The target is a YkgJ family cysteine cluster protein from Candidatus Bathyarchaeota archaeon.

Target sequence: MHCLHCGKCCHRTEMELSLKDIQRLASAGFRPEDFITVHGDVPRLRNVNGWCYFYDPFKRRCKAYKLRPLGCRIYPVIYVEGEGFTLDKLCPMRHTVSEKEFKLKAKTLKKLLAKIDLERKAFLTLL

Starting binder sequence: MKQSEKVEILANHLGLASIELIQAVRKSARNGNSEASKKEVRKRFKKFEKIAKLLEKHLKKFLNQ

This is the structural model for those sequences.
């Protein structure tokens, strides 16, 4: 996949974070209270004025691109409830994703989503 | 689920609750400590406190293995 840094996926993002994503970004010096929002006991990327904390819409650059969450690395492969794994129509470069890349990323995304859900459910059982 | 896993899950979620509390406090300070924003701070602290108590309970069990 060839990213043009258009930022369309970074506008009002709902990207969920794994614990590993959070640890990697925190180890790089980013403060969790700046980049995380919690929704339904699941950590997500925080938006500031409609944009992901890490995305600068004027420079058209993600300041954490090399360290971006796994879900951002898998993008434009997404999971849509009722449709399954698909390419996000919002991404103008989605056609650069080969069938081989799509299958690999969909498998990785399935594992990621299951892990996030398991972490949330495990917490709820302890409440 | 192992006792160590329970401790880790609760410690991680205590961290998330701390983040939410920090964000609520910052928002209250920016909004002149309105009653609505103070209510949100109290709500976030109650969640933090509940998780901290659960963590203490499970940590004691872990240490007594």
């Amino acid at each position: 996949m060839h990213c043009l840094h258009c930022g369309k996926c970074c506008h009002r993002t709902e990207m969920e974070l794994s614990l590993k994503d959070i640890q990697r970004l925190a180890s790089a010096g980013f403060r969790p209270e700046d980049f995380i929002t919690v929704h339904g006991d699941v950590p997500r990327l925080r938006n500031v004025n409609g944009w992901c904390y890490f995305y600068d819409p004027f420079k058209r650059r993600c300041k954490a691109y090399k360290l971006r969450p796994l879900g951002c690395r898998i993008y434009p492969v997404i999971y849509v409830e009722g449709e399954g794994f698909t390419l996000d129509k919002l991404c103008p470069m989605r056609h650069t994703v080969s069938e081989k890349e799509f299958k690999l990323k969909a498998k990785t995304l399935k594992k990621l989503l299951a892990k996030i859900d398991l972490e949330r459910k495990a917490f709820l059982t302890l409440l | 689920m192992k006792q160590s896993e329970k401790v880790e899950i609760l410690a991680n979620h205590l961290g998330l609750a701390s983040i939410e509390l920090i964000q609520a406090v910052r928002k209250s300070a920016r909004n002149g400590n309105s009653e609505a924003s103070k209510k949100e701070v109290r709500k976030r602290f109650k969640k933090f406190e509940k998780i901290a108590k659960l963590l203490e309970k499970h940590l004691k069990k872990f240490l007594n293995q």

Nothing here is measured in a lab: every structure and outcome is a computed prediction.

## Trial 1

Problem: The binder's first helix takes two changes, I to V at positions 9 and 19. I9 rests against target A122, F123 and L126, and I19 against target P32, E33 and I36. What does shortening both do?

Solution: The design ranks higher and becomes the baseline. Both valines keep those partners, so a smaller branched side chain seems sufficient, though the contacts don't explain the gain.

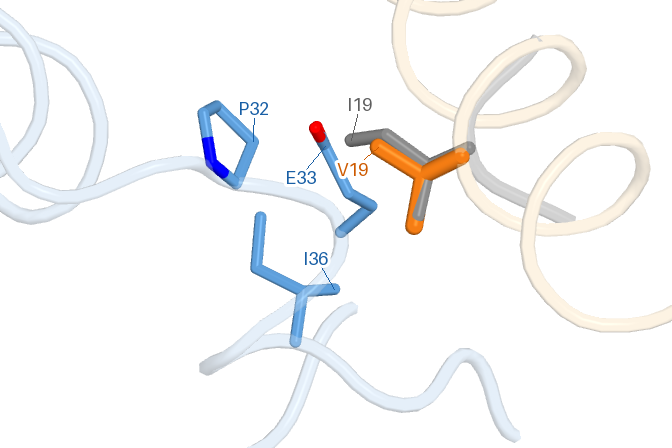
I to V at position 19 beside target P32, E33 and I36, with the old side chain gray, the new one orange and target residues blue. These views use one predicted model apiece and draw its polar contacts as dashes; a bond that most other predictions lack is treated as absent in the text.

## Trial 2

Problem: The changes are L to F at position 16, Q to Y at 23 and K to L at 47. L16 touches target P43, Q23 hydrogen-bonds to the backbone of target E33 and I36, and K47, on the second helix, pairs with target D41. How does the design fare?

Solution: It scores below the baseline. F16 adds target L19 and I22, and Y23 meets target R46, but the lost hydrogen bonds and salt bridge may outweigh that packing.

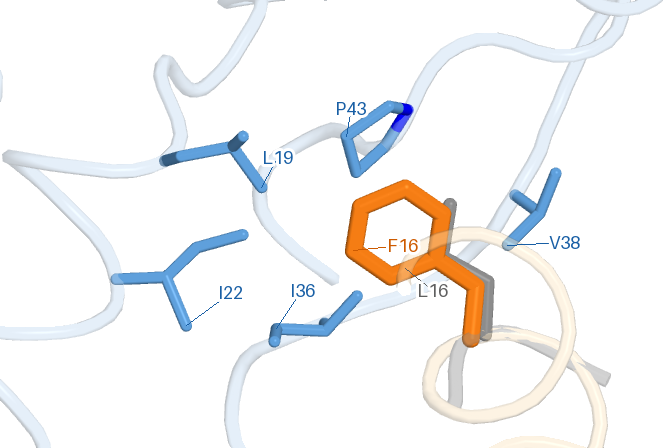
L to F at position 16, with target L19, I22, I36, V38 and P43.

## Trial 3

Problem: Next come K to P at position 6, E to Y at 20 and I to L at 51. The old residues touch target L126, V38 and F123, respectively. What happens?

Solution: Predicted affinity falls sharply. The binder shifts, Y20 reaches target F123 and L51 adds target L126, while P6 has no steady contact. Proline may disturb the first helix.

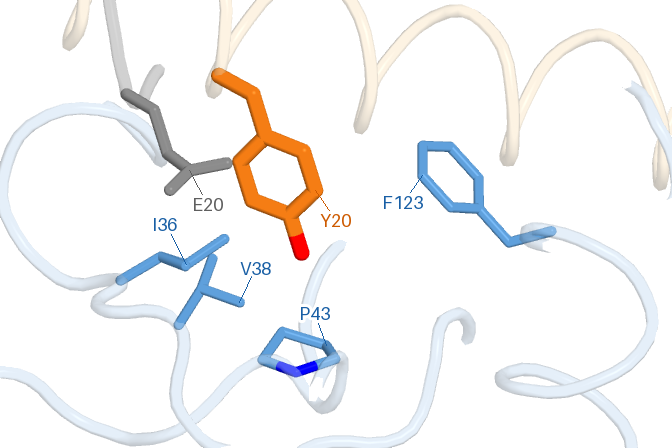
E to Y at position 20, with target I36, V38, P43 and F123.

## Trial 4

Problem: This trial combines V to I at position 9, H to Y at 13 and L to A at 54. V9 contacts target A122, F123 and L126, H13 target F123, and L54 target L127. Where does it rank?

Solution: It ranks higher, and all three changes are kept. I9 adds target E119, while A54 only grazes the target. Y13 spans target L19, D41, E119 and F123 and hydrogen-bonds to the D41 backbone. Its ring and hydroxyl plausibly help, though no change is tested alone.

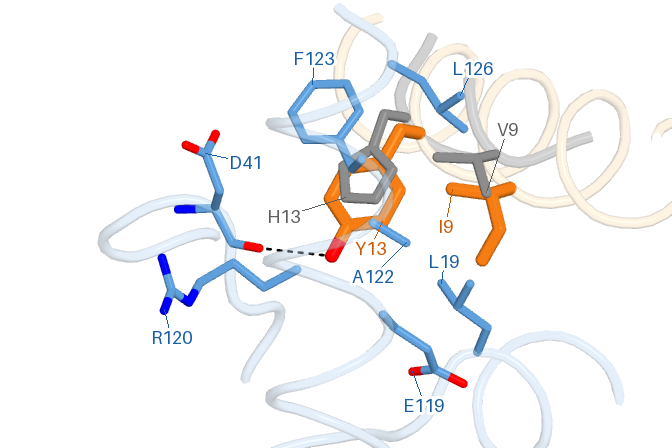
V to I at position 9 and H to Y at 13, with target L19, D41, E119, F123 and L126.

## Trial 5

Problem: The second helix takes E to I at position 40, E to Q at 49 and K to R at 50. Only K50 steadily touches the target, at L127. Does the ranking move?

Solution: It is about level, so the baseline stays. R50 keeps that contact, and the other two still lack a partner.

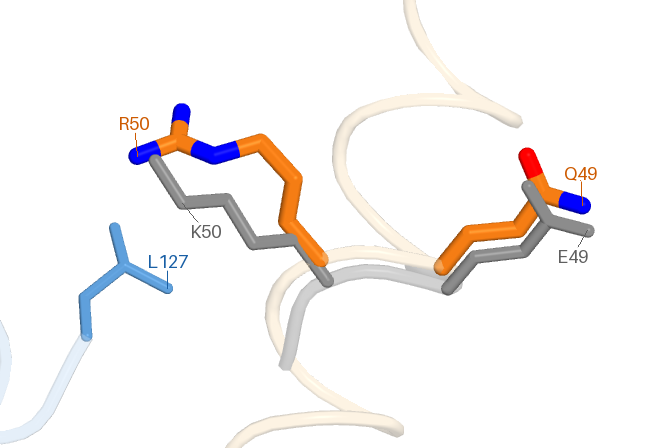
K to R at position 50 and E to Q at 49, with target L127.

## Trial 6

Problem: Consider L to R at position 16, K to Y at 50 and I to A at 51. L16 lies against target I36 and P43, K50 against target L127, and I51 against target F123 and L127. What follows?

Solution: The calculation strongly disfavors the design and cannot place it reliably. Putting a charge on one nonpolar patch while withdrawing packing from another is a possible cause.

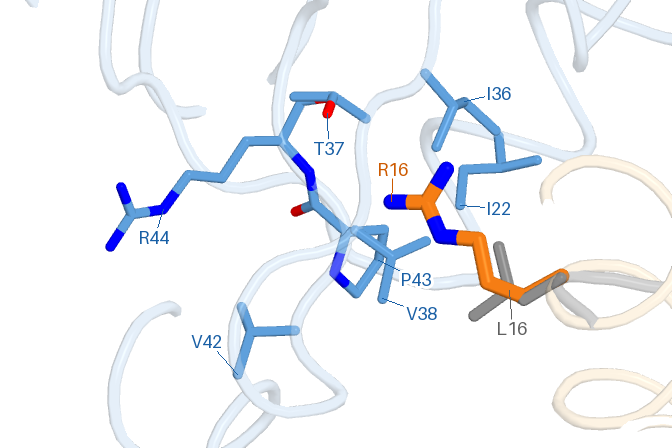
L to R at position 16, overlaid on the earlier pose near target I36, V38 and P43.

## Trial 7

Problem: The changes are G to V at position 15 and S to R at 18. Neither old residue has a steady target contact. What do larger side chains bring?

Solution: Predicted affinity is essentially unchanged, and neither is kept. V15 meets target P32 and R18 forms a salt bridge with target E33, so added contacts need not mean improvement.

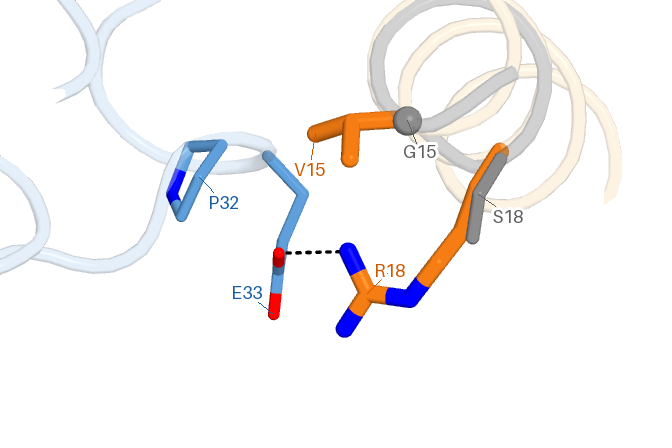
G to V at position 15 and S to R at 18, with target P32 and E33.

## Trial 8

Problem: Take K to R at position 6, I to V at 9 and E to D at 20. K6 touches target L126, I9 target E119, A122, F123 and L126, and E20 target V38. Do such similar replacements matter?

Solution: The design ranks lower. R6 and D20 keep their partners, but V9 loses target E119 and binder Y13 loses target L19. Looser packing may contribute, although V9 was acceptable in trial 1.

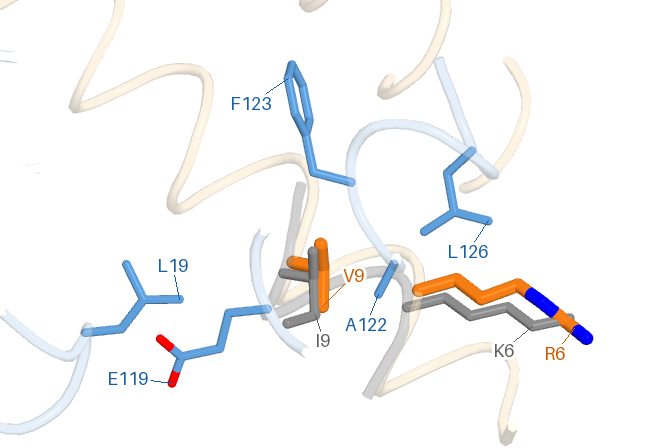
I to V at position 9 and K to R at 6, with target E119, A122, F123 and L126.

## Trial 9

Problem: The changes are I to K at position 9, Y to N at 13 and R to L at 26. I9 and Y13 share target E119 and F123, while R26 pairs with target D34 near the like-charged target R31. How does this compare?

Solution: It scores far below the baseline, with no dependable binding arrangement. Losing nonpolar cover over target F123 is a likely factor.

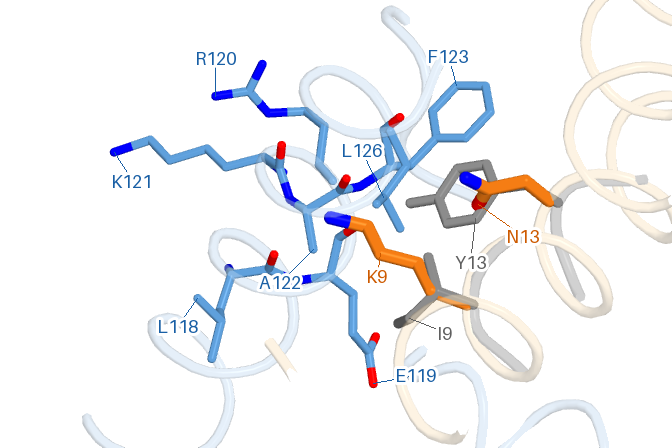
Y to N at position 13 and I to K at 9, overlaid on the earlier pose near target E119, A122, F123 and L126.

## Trial 10

Problem: Two positive residues swap: R to K at position 44, which has no steady target contact, and K to R at 50, which touches target L127. What is the effect?

Solution: The calculation shows no real preference, and the baseline stands. Both charges and the target L127 contact persist, which probably explains the tie.

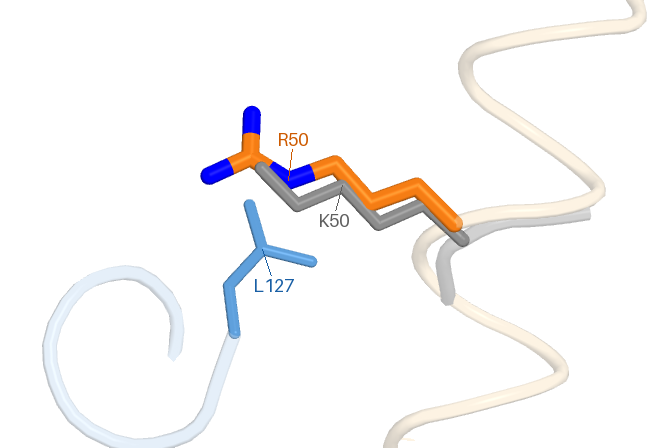
K to R at position 50, with target L127.

## Trial 11

Problem: Here the changes are L to N at position 16 and V to T at 19. L16 contacts target I36 and P43, and V19 target P32, E33 and I36. How do polar replacements fare?

Solution: Predicted affinity falls. N16 only brushes the target, T19 loses target P32, and binder Y13 moves its backbone hydrogen bond from target D41 to R120. This patch appears to prefer nonpolar partners.

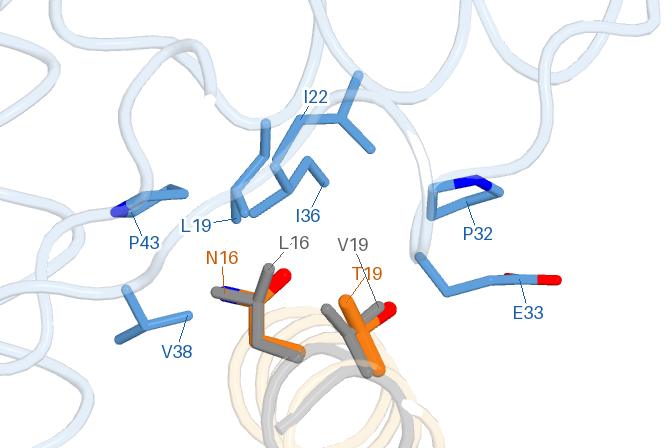
L to N at position 16 and V to T at 19, with target P32, E33, I36 and P43.

## Trial 12

Problem: This trial makes K to E at position 6, L to H at 10 and R to I at 26. K6 touches target L126, L10 target F123 and L126, and R26 pairs with target D34. What results?

Solution: The design ranks far lower, and its placement is uncertain. Histidine may suit the nonpolar surface poorly, but the other changes could share the cost.

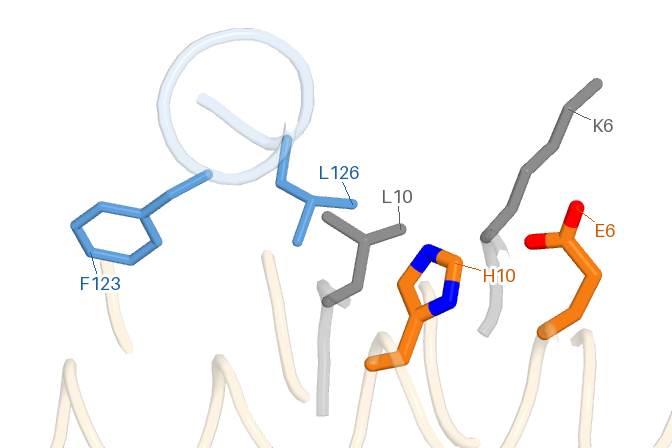
L to H at position 10 and K to E at 6, with target F123 and L126.

## Trial 13

Problem: The changes are Q to H at position 23, K to R at 50 and I to V at 51. Q23 hydrogen-bonds to the backbone of target E33 and I36. K50 and I51 touch target L127, and I51 also target F123. Which way does the ranking go?

Solution: The design scores above the baseline and replaces it. H23 keeps only the target E33 bond, while R50 and V51 retain their partners. Binder L16 gains target V38, and binder R26 leaves both target R31 and D34. Designs with R50 tied earlier, suggesting that position 23 or 51 matters more.

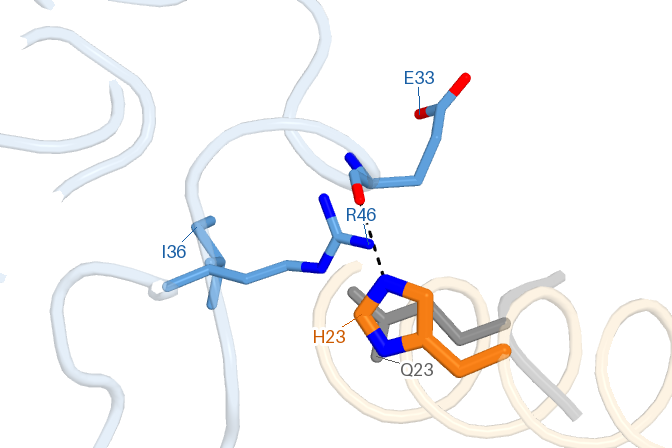
Q to H at position 23, with target E33, I36 and R46.

## Trial 14

Problem: Consider Y to T at position 13, L to F at 16 and R to K at 50. Y13 bridges target L19, D41, E119 and F123, L16 covers target I36, V38 and P43, and R50 touches target L127. What happens?

Solution: Predicted affinity falls steeply. T13 keeps only target F123, F16 trades target I36 and V38 for L19 and I22, and K50 makes little contact. Losing tyrosine's reach and hydrogen bond probably contributes.

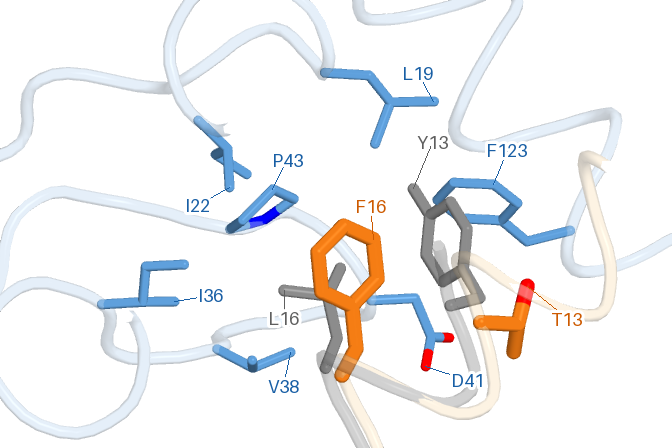
L to F at position 16 and Y to T at 13, with target L19, I22, D41, P43 and F123.

## Trial 15

Problem: The changes are E to D at position 8, which lacks a steady target contact, and L to D at 10, which lies against target F123 and L126. How do the aspartates fare?

Solution: The calculation heavily disfavors them. D8 grazes target Q23, D10 loses target F123, and binder K6 and I9 lose target L126. A charge likely suits this greasy surface poorly.

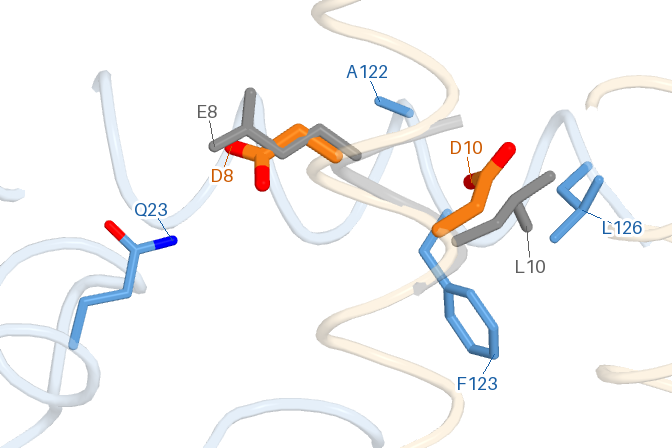
L to D at position 10 and E to D at 8, with target Q23, F123 and L126.

## Trial 16

Problem: Take I to F at position 9, where I9 touches target F123 and L126, and L to V at 16, where L16 covers target I36, V38 and P43. What does redistributing bulk do?

Solution: The design ranks far lower. F9 adds target L19, E119 and A122, but V16 makes only glancing contact, and binder Y13 loses its hydrogen bond to target D41. The ring may crowd its neighbors while valine falls short.

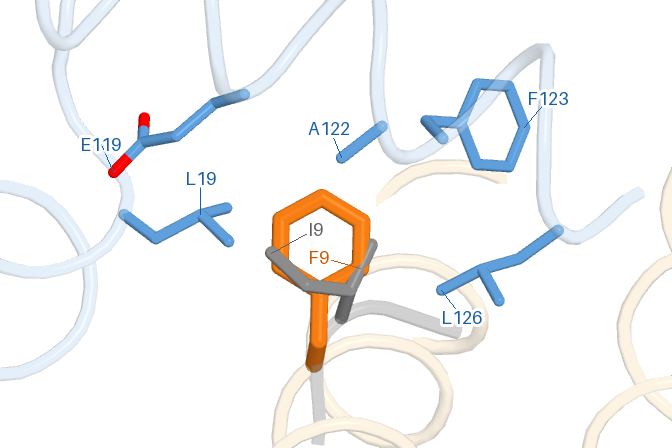
I to F at position 9, with target L19, E119, A122, F123 and L126.

## What the target wants

The best design comes from trial 13 and ranks far above the start, with a confidently predicted interface.

Final binder sequence: MKQSEKVEILANYLGLASVELIHAVRKSARNGNSEASKKEVRKRFKKFERVAKALEKHLKKFLNQ

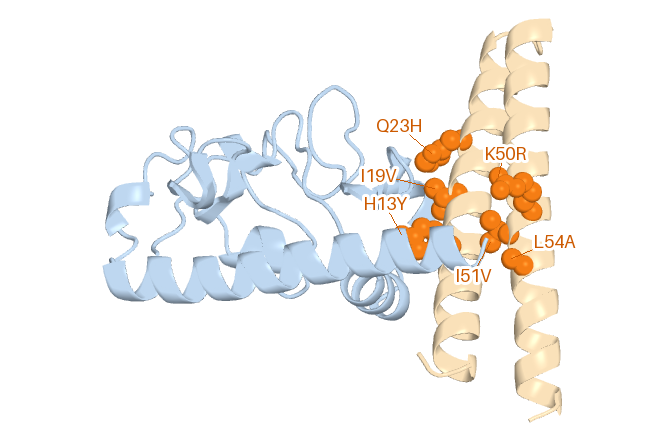
The final complex, with the target pale blue, the binder pale orange and side chains that differ from the start as orange spheres.

The predictions favor aliphatic side chains over target F123, L126 and L127: binder I9, L10 and V51. They also favor binder L16 against target I36, V38 and P43, and V19 against target P32, E33 and I36. Between these patches, binder Y13 offers a broad ring and a hydrogen bond to the target D41 backbone. Binder H23 bonds to the target E33 backbone, K47 pairs with target D41, and position 50 accepts K or R.

Most changes came in groups, so individual effects remain inferences. Still, the predictions argue against polar or charged residues at binder positions 9, 10 and 16, phenylalanine at 9 or 16, a small side chain at 13, and proline in the first helix. Every design that replaces binder L16 ranks lower.